Mutations in a minibinder directed at a Mumia YCII-related domain

The binder covered a surface of the YCII-related domain-containing protein from Mumia formed by one face of a helix, neighbouring strands and their flanking loops.

Target sequence: MPRYLISFADGTMNLSPDELAQAAVDSHAVVEEAKKAGAWIFGGGIDSGVVSGVKVTTDGQSVALTDPGRRPPVGGFCVVKAASYEEACAWAAKIAAGCRCDQEVWELMPDDAM

Starting sequence of the 91-residue binder: SPIFSPPIAYYISQILREVVQLGDEELKKKAEDVRDAMQRLDIDKFLKSLEELVEALAEVKNPEIKEKAEEIRKKIKEFIEKLLELLKKEQ

Backbone model:
């Protein structure tokens, strides 16, 4: 069954404190629904500031992510399995509504290590 | 539990970034305590570490960052209030 990455870019989830509790409840309910359907694989937020992201070079060196104009980092993501791209987008629509944040949907290539 | 849902996790992550950007080593260590509690999914430790960060922000004396530290402190206090309201609804 195909797997899909559903993600949002850092800087695109802009909730006020008053919106936070209901968005937390709504998004949690979508995650629980996906788990009950057997679609949820894993997901989480990306630490945006306490543990700095790094670039690891092909010779194994860690360097800072400081290039101007690079893509915004991923703010959060999940991986789901779905029978079709349309079904994955239906999950993404629920996640986007629950989080109040647009979601990108990408189909993952098969990987023997998975 | 909705406490570690993406909206809450992302919201506090953005605030902790602001703390680290103040450049104060003691405040950075307090932010790391919050991150560690989140990694363990430990709600009680999470709340305690947030309150300790609030106290540390209130004690900032450096005039270059004092106003920003107070702004961040108010954001965290409001965040704690919203978390406590959410936790009461789960009972």
């Amino acid at each position: 069954m195909p797997r899909y990455l559903i993600s949002f870019a850092d800087g695109t989830m802009n909730l006020s404190p008053d919106e936070l509790a209901q968005a937390a409840v709504d998004s949690h309910a979508v995650v629980e629904e996906a788990k009950k359907a057997g679609a949820w694989i894993f997901g989480g937020g990306i630490d945006s500031g306490v543990v700095s992201g790094v670039k690891v070079t092909t010779d194994g060196q860690s360097v800072a992510l400081t290039d101007p104009g690079r893509r915004p980092p991923v703010g959060g993501f999940c991986v789901v399995k779905a029978a079709s791209y349309e079904e994955a987008c239906a999950w993404a629509a629920k996640i986007a509504a629950g989080c109040r944040c647009d979601q990108e949907v990408w189909e993952l290539m098969p990987d023997d290590a998975m | 539990s909705p406490i570690f849902s993406p909206p809450i996790a992302y919201y506090i992550s953005q605030i902790l970034r602001e703390v680290v950007q103040l450049g104060d080593e003691e405040l950075k260590k307090k932010a790391e305590d919050v991150r560690d509690a989140m990694q363990r999914l430990d709600i009680d430790k999470f709340l305690k570490s947030l309150e300790e960060l609030v106290e540390a922000l209130a004690e900032v004396k450096n005039p270059e960052i004092k106003e920003k530290a107070e702004e961040i402190r108010k954001k965290i206090k409001e965040f704690i209030e919203k978390l406590l309201e959410l936790l009461k609804k789960e009972q």

All structures and changes in binding were computed, not measured. Each variant was compared with the parent sequence, the best design up to that point. Mutations refer to the binder, and target residues are identified as such.

1. Pro6Glu + Tyr11Gly + Glu78Asp. Pro6 grazed the target, Tyr11 packed against target Leu20, and Glu78 against target Pro17. Predicted affinity fell, and the parent was kept. Glu6 hydrogen-bonded to the backbone of target Gly45 and Asp78 still met Pro17, but Gly11 made no steady contact. Lost packing and glycine's weak helix propensity may have contributed.

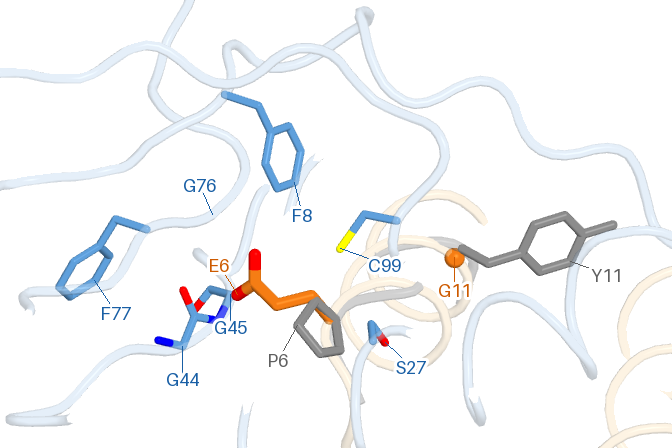
Pro6Glu and Tyr11Gly near target Phe8, Gly45 and Gly76, with old side chains gray, new ones orange and target residues blue. Each close-up shows one of several predicted models, with close polar atoms joined by dashes; the text counts only contacts that most of the models share.

2. Pro6Met + Arg17Lys. Pro6 brushed target Met13, Ser27 and Cys99, while Arg17 formed a salt bridge with target Asp10 and a hydrogen bond to the Ser48 backbone. Predicted affinity was higher, and this variant became the parent. Met6 packed against target Phe8, Gly44, Gly45 and Gly76, whereas Lys17 rested only on target Gly49. Methionine filling the space over these glycines was the likelier cause, although it was not tested alone.

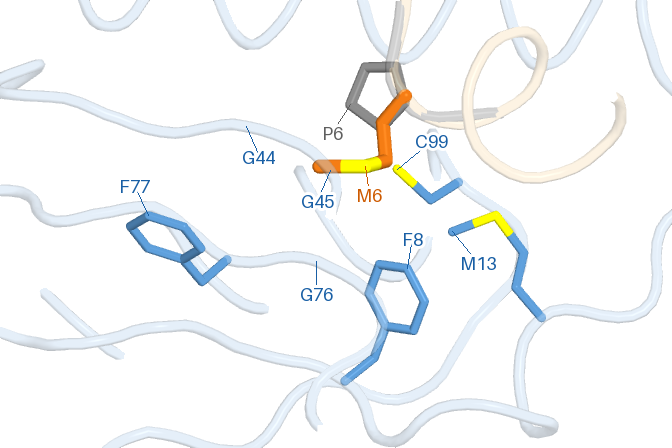
Pro6Met beside target Phe8, Gly44, Gly45 and Gly76.

3. Ser5Ala + Ala31Glu. Ser5 lay against target Ala24, and Ala31 skimmed target Val50. The modelled interface was about as stable as before, so the parent stood. Both replacements kept those contacts, suggesting that the serine hydroxyl was dispensable and position 31 peripheral.

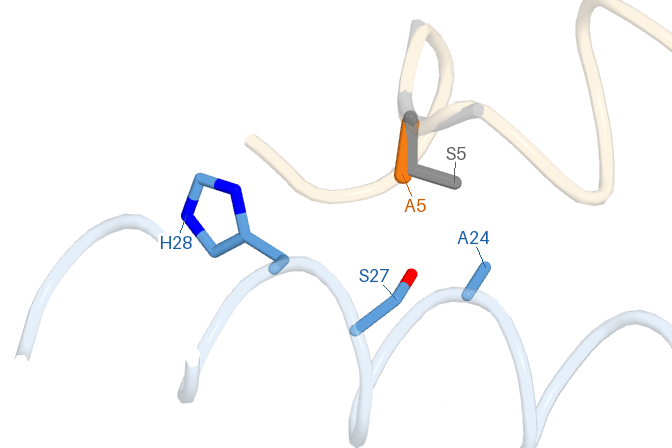
Ser5Ala near target Ala24, Ser27 and His28.

4. Ser5Pro + Pro7Asp + Leu16Tyr. Ser5 touched target Ala24, Pro7 nestled among target Leu15, Ala23, Ala24, Ser27 and Cys99, and Leu16 covered target Val50. Predicted affinity dropped sharply, and the variant was discarded. No reliable binding arrangement emerged, so contacts could not be compared. Burying a charge in the largely nonpolar site of Pro7 was one possible cause.

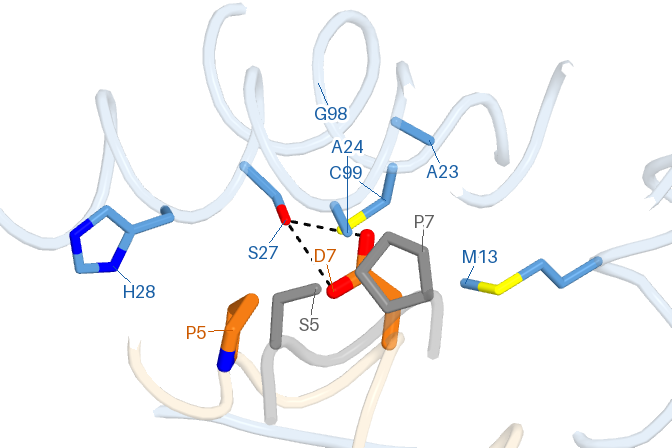
Pro7Asp and Ser5Pro near target Ala23, Ala24, Ser27 and Cys99.

5. Tyr11Ile. In the first binder helix, Tyr11 leaned on target Leu20. The variant had lower predicted affinity and was not retained. Ile11 still reached Leu20, but binder Ser1 lost its backbone hydrogen bond to target His28, and binder Pro7 left target Leu15. A branched side chain perhaps seated the helix less well than a flat ring.

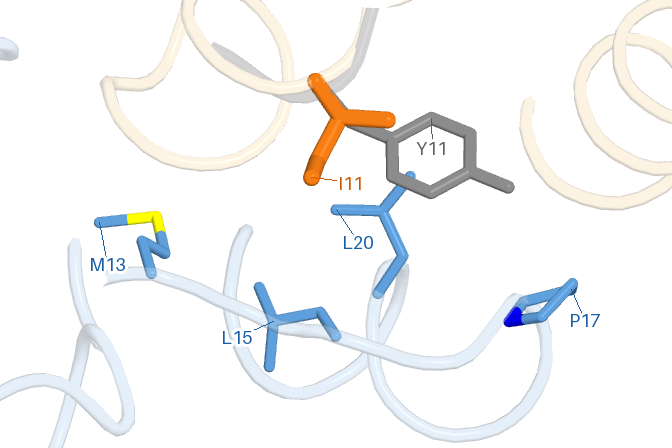
Tyr11Ile beside target Leu15, Pro17 and Leu20.

6. Tyr11Pro + Glu78Met. The original residues contacted target Leu20 and Pro17, respectively. The computed interface was less stable, leaving the parent in place. Met78 still met target Pro17, but Pro11 only brushed target Leu15 and Leu20, and several contacts near the binder's N terminus disappeared. Proline may have distorted the helix.

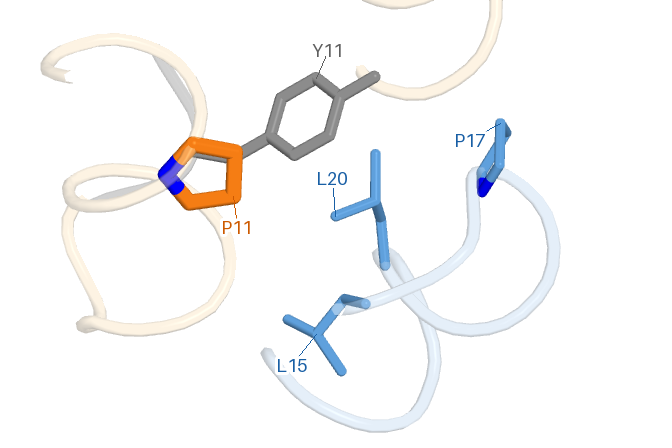
Tyr11Pro beside target Leu15, Pro17 and Leu20.

7. Tyr11Met. This exchanged the ring on target Leu20 for a flexible chain. Predicted affinity declined, and Tyr11 was kept. Met11 reached both target Leu15 and Leu20, although the hydrogen bond from binder Ser1 to target His28 was lost. Together with the isoleucine result, this suggested that hydrophobicity alone could not replace the tyrosine.

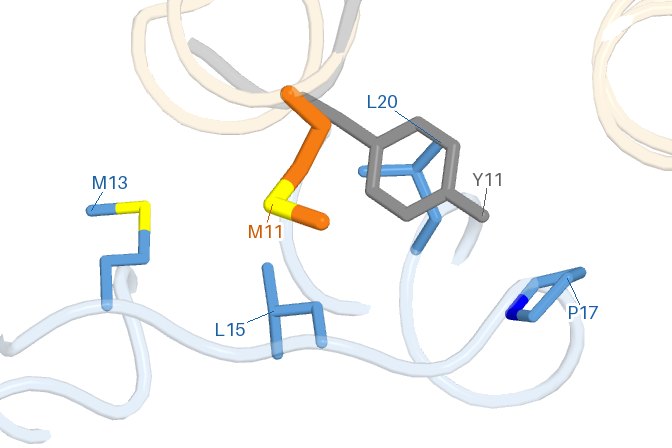
Tyr11Met near target Met13, Leu15 and Leu20.

8. Lys17Ser. Lys17 lay over Gly49 in a target loop. Predicted affinity was similar to that of the parent, which was retained. Ser17 and binder Ser13 both hydrogen-bonded to the backbone of target Ser48, while binder Gln14 lost its bond to target Asp10. These changes may have cancelled.

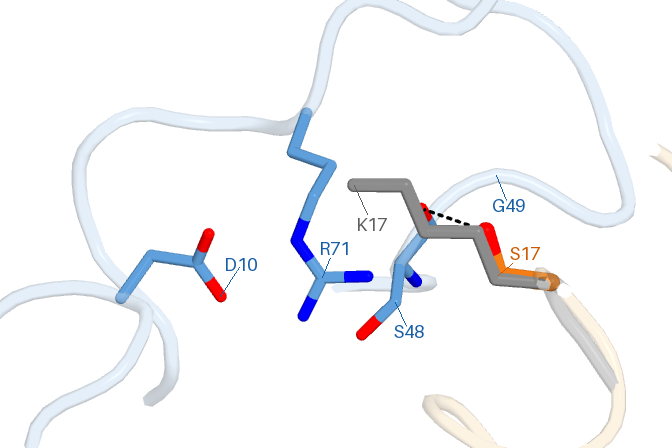
Lys17Ser near target Asp10, Ser48 and Gly49.

9. Leu86Phe. Leu86, in the fourth binder helix, rested on target Ala21. Modelled interface stability was essentially unchanged, and the mutation was not adopted. Phe86 also reached target Val25, but binder Ser1 lost its bond to target His28. This edge apparently accommodated extra bulk without rewarding it.

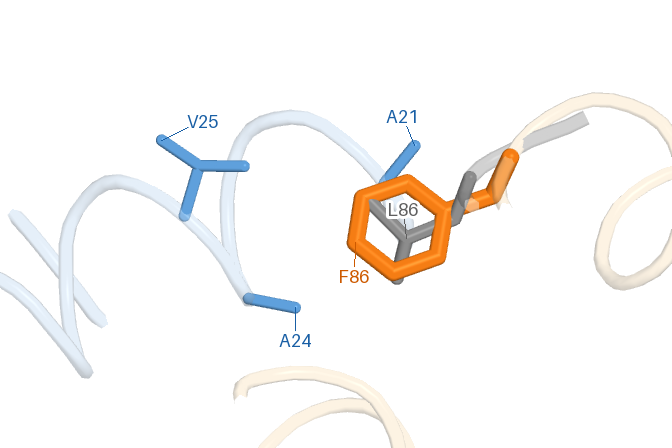
Leu86Phe against target Ala21, Ala24 and Val25.

10. Pro2Tyr + Tyr10Ile + Lys82Met. Pro2 contacted target Ala24, Val25 and His28. Tyr10 packed on target Phe8, Met13 and Gly75 and hydrogen-bonded to Asp10 and the Gly11 backbone, while Lys82 paired with target Asp18. Predicted affinity stayed about level, as did the choice of parent. Tyr2 kept target Val25 and His28, Ile10 kept only target Phe8 and Met13, and Met82 shifted onto target Leu20 and Ala21. New nonpolar packing may have offset the lost polar interactions.

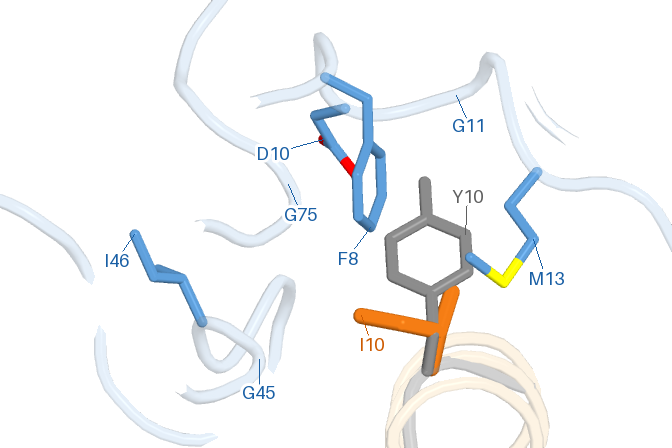
Tyr10Ile near target Phe8, Asp10, Gly11 and Met13.

11. Pro2Leu. Pro2, in the N-terminal loop, sat on target Ala24, Val25 and His28. The variant showed higher predicted affinity and became the parent. Leu2 touched the same residues, and binder Tyr11 gained target Pro17, while binder Ser1 and Pro7 lost contacts. The contacts did not clearly explain the gain, but leucine may have fitted the helix face more closely.

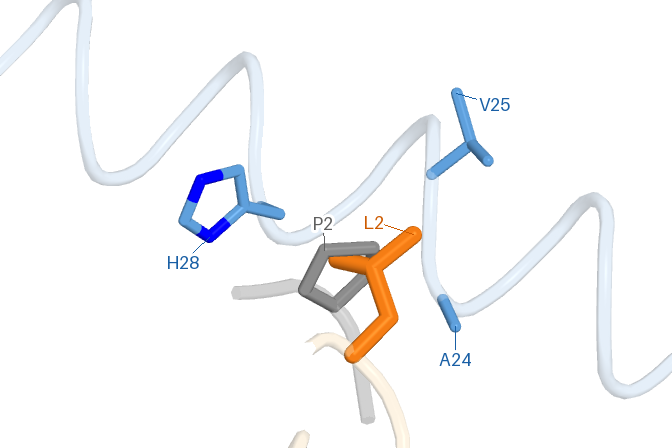
Pro2Leu against target Ala24, Val25 and His28.

12. Leu2Phe + Leu16Tyr. Leu2 covered target Ala24, Val25 and His28, and Leu16 covered target Val50. The modelled interface was far less stable, and both leucines were kept. Phe2 retained only target His28, Tyr16 moved to target Gly49, and binder Val20 and Arg35 lost target Val50 and Val51, respectively. Leu16Tyr also occurred in variant 4, suggesting, without isolating the effect, that its ring crowded this loop.

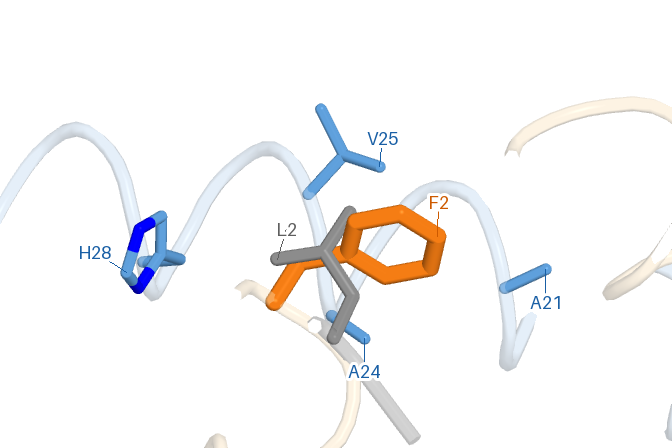
Leu2Phe near target Ala24, Val25 and His28.

13. Lys17Arg + Lys82Val + Lys89Leu. In this parent, Lys17 paired with target Asp10 and Lys82 with target Asp18, while Lys89 had no steady partner. Predicted affinity rose, and all three mutations were carried forward. Arg17 kept the salt bridge and bonded to the backbone of target Ser48, a residue that binder Ser13 and Gln14 also engaged. Val82 packed on target Leu20 and Ala21, and Leu89 grazed target Val25. The polar network and the nonpolar packing may both have helped.

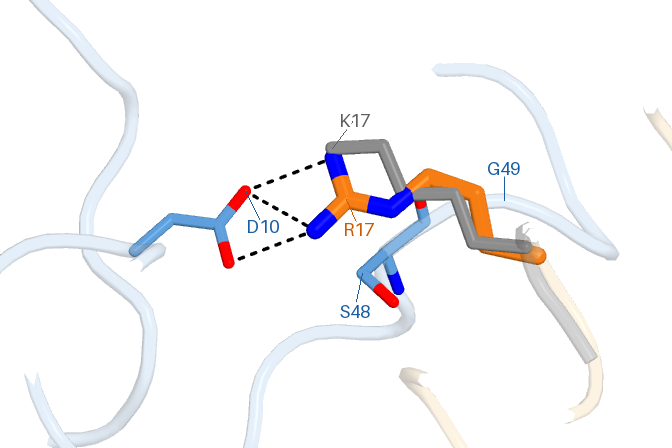
Lys17Arg beside target Asp10, Ser48 and Gly49.

14. Tyr10Leu + Arg17Glu + Ala31Phe. Tyr10 and Arg17 both engaged target Asp10, and Ala31 skimmed target Val50. Predicted affinity was lower, so the parent remained. Leu10 and Glu17 made none of their predecessors' polar contacts, and although Phe31 packed on target Val50, binder Leu16 left it. Placing a carboxylate near target Asp10 was probably unfavorable.

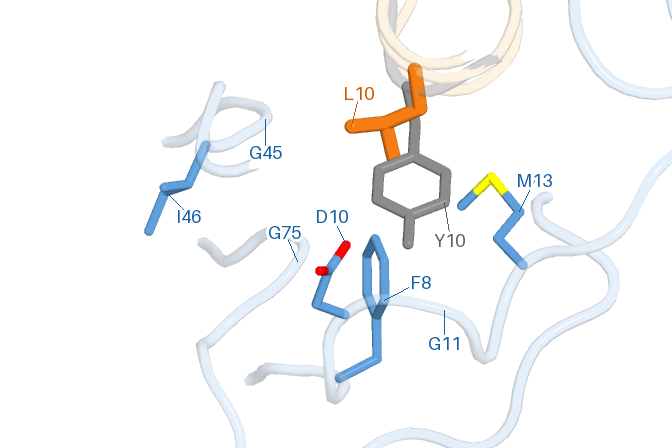
Tyr10Leu near target Phe8, Asp10, Met13 and Gly75.

15. Leu2Tyr + Tyr10His. Leu2 contacted target Val25 and His28, while Tyr10 combined packing with hydrogen bonds to target Asp10 and Gly11. The computed interface was comparably stable, and the parent was unchanged. Tyr2 kept the same partners, and His10 packed on target Phe8, Asp10 and Met13 without those bonds. As in variant 10, the tyrosine's hydrogen bonds appeared nonessential.

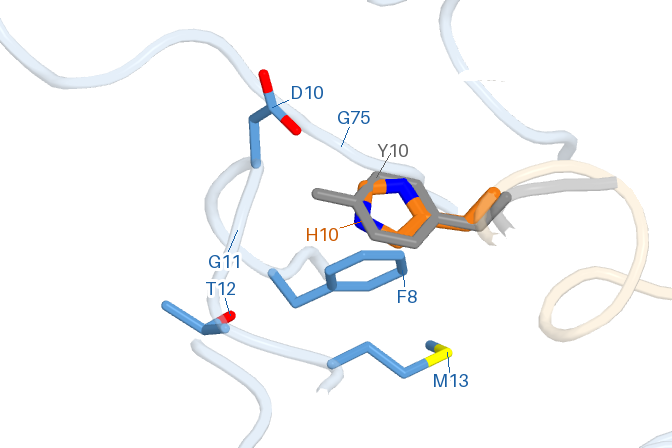
Tyr10His near target Phe8, Asp10, Gly11 and Met13.

16. Ser5Leu. Ser5 sat against target Ala24, just ahead of the first binder helix. Predicted affinity decreased, and the mutation was rejected. Leu5 reached target His28 as well as Ala24, so lost contacts were not the explanation. Since alanine had been tolerated, leucine may have been too bulky.

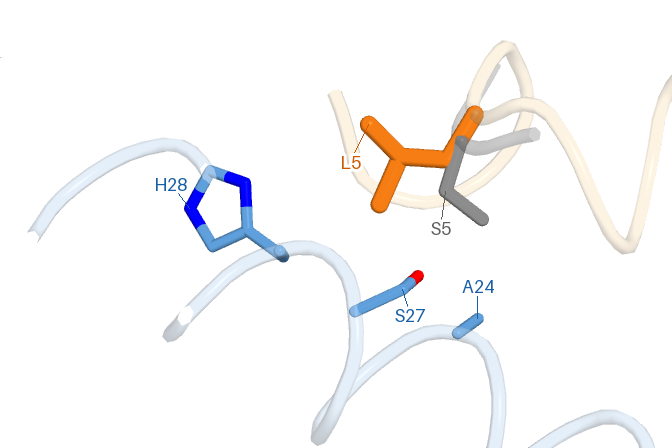
Ser5Leu near target Ala24, Ser27 and His28.

The best design overall was variant 13, which differed from the start by Pro2Leu + Pro6Met + Lys82Val + Lys89Leu. Its interface was modelled with confidence, and its predicted binding was far stronger than that of the starting design.

Final sequence: SLIFSMPIAYYISQILREVVQLGDEELKKKAEDVRDAMQRLDIDKFLKSLEELVEALAEVKNPEIKEKAEEIRKKIKEFIEVLLELLKLEQ

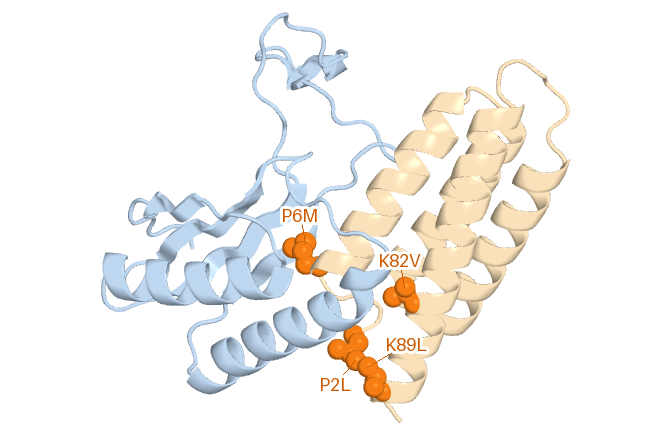
The final complex, with the target pale blue, the binder pale orange and side chains that differ from the start as orange spheres.

The predictions favored nonpolar coverage of the target helix from Leu20 to His28, supplied by binder Leu2, Pro7, Ile8, Phe79, Val82 and Leu86, with tyrosine at position 11 and a small residue at 5. They also favored a long nonpolar side chain at 6, over target Phe8 and the strand glycines, and aliphatic residues at 16 and 20 against target Val50. Around target Asp10 and Ser48, the preferred design used binder Ser13, Gln14 and Arg17, while position 10 tolerated other residues that packed on target Phe8 and Met13. The predictions argued against replacing Tyr11 or placing leucine at 5 and, less certainly because these changes came in combinations, against tyrosine at 16 or acidic residues at 7 and 17.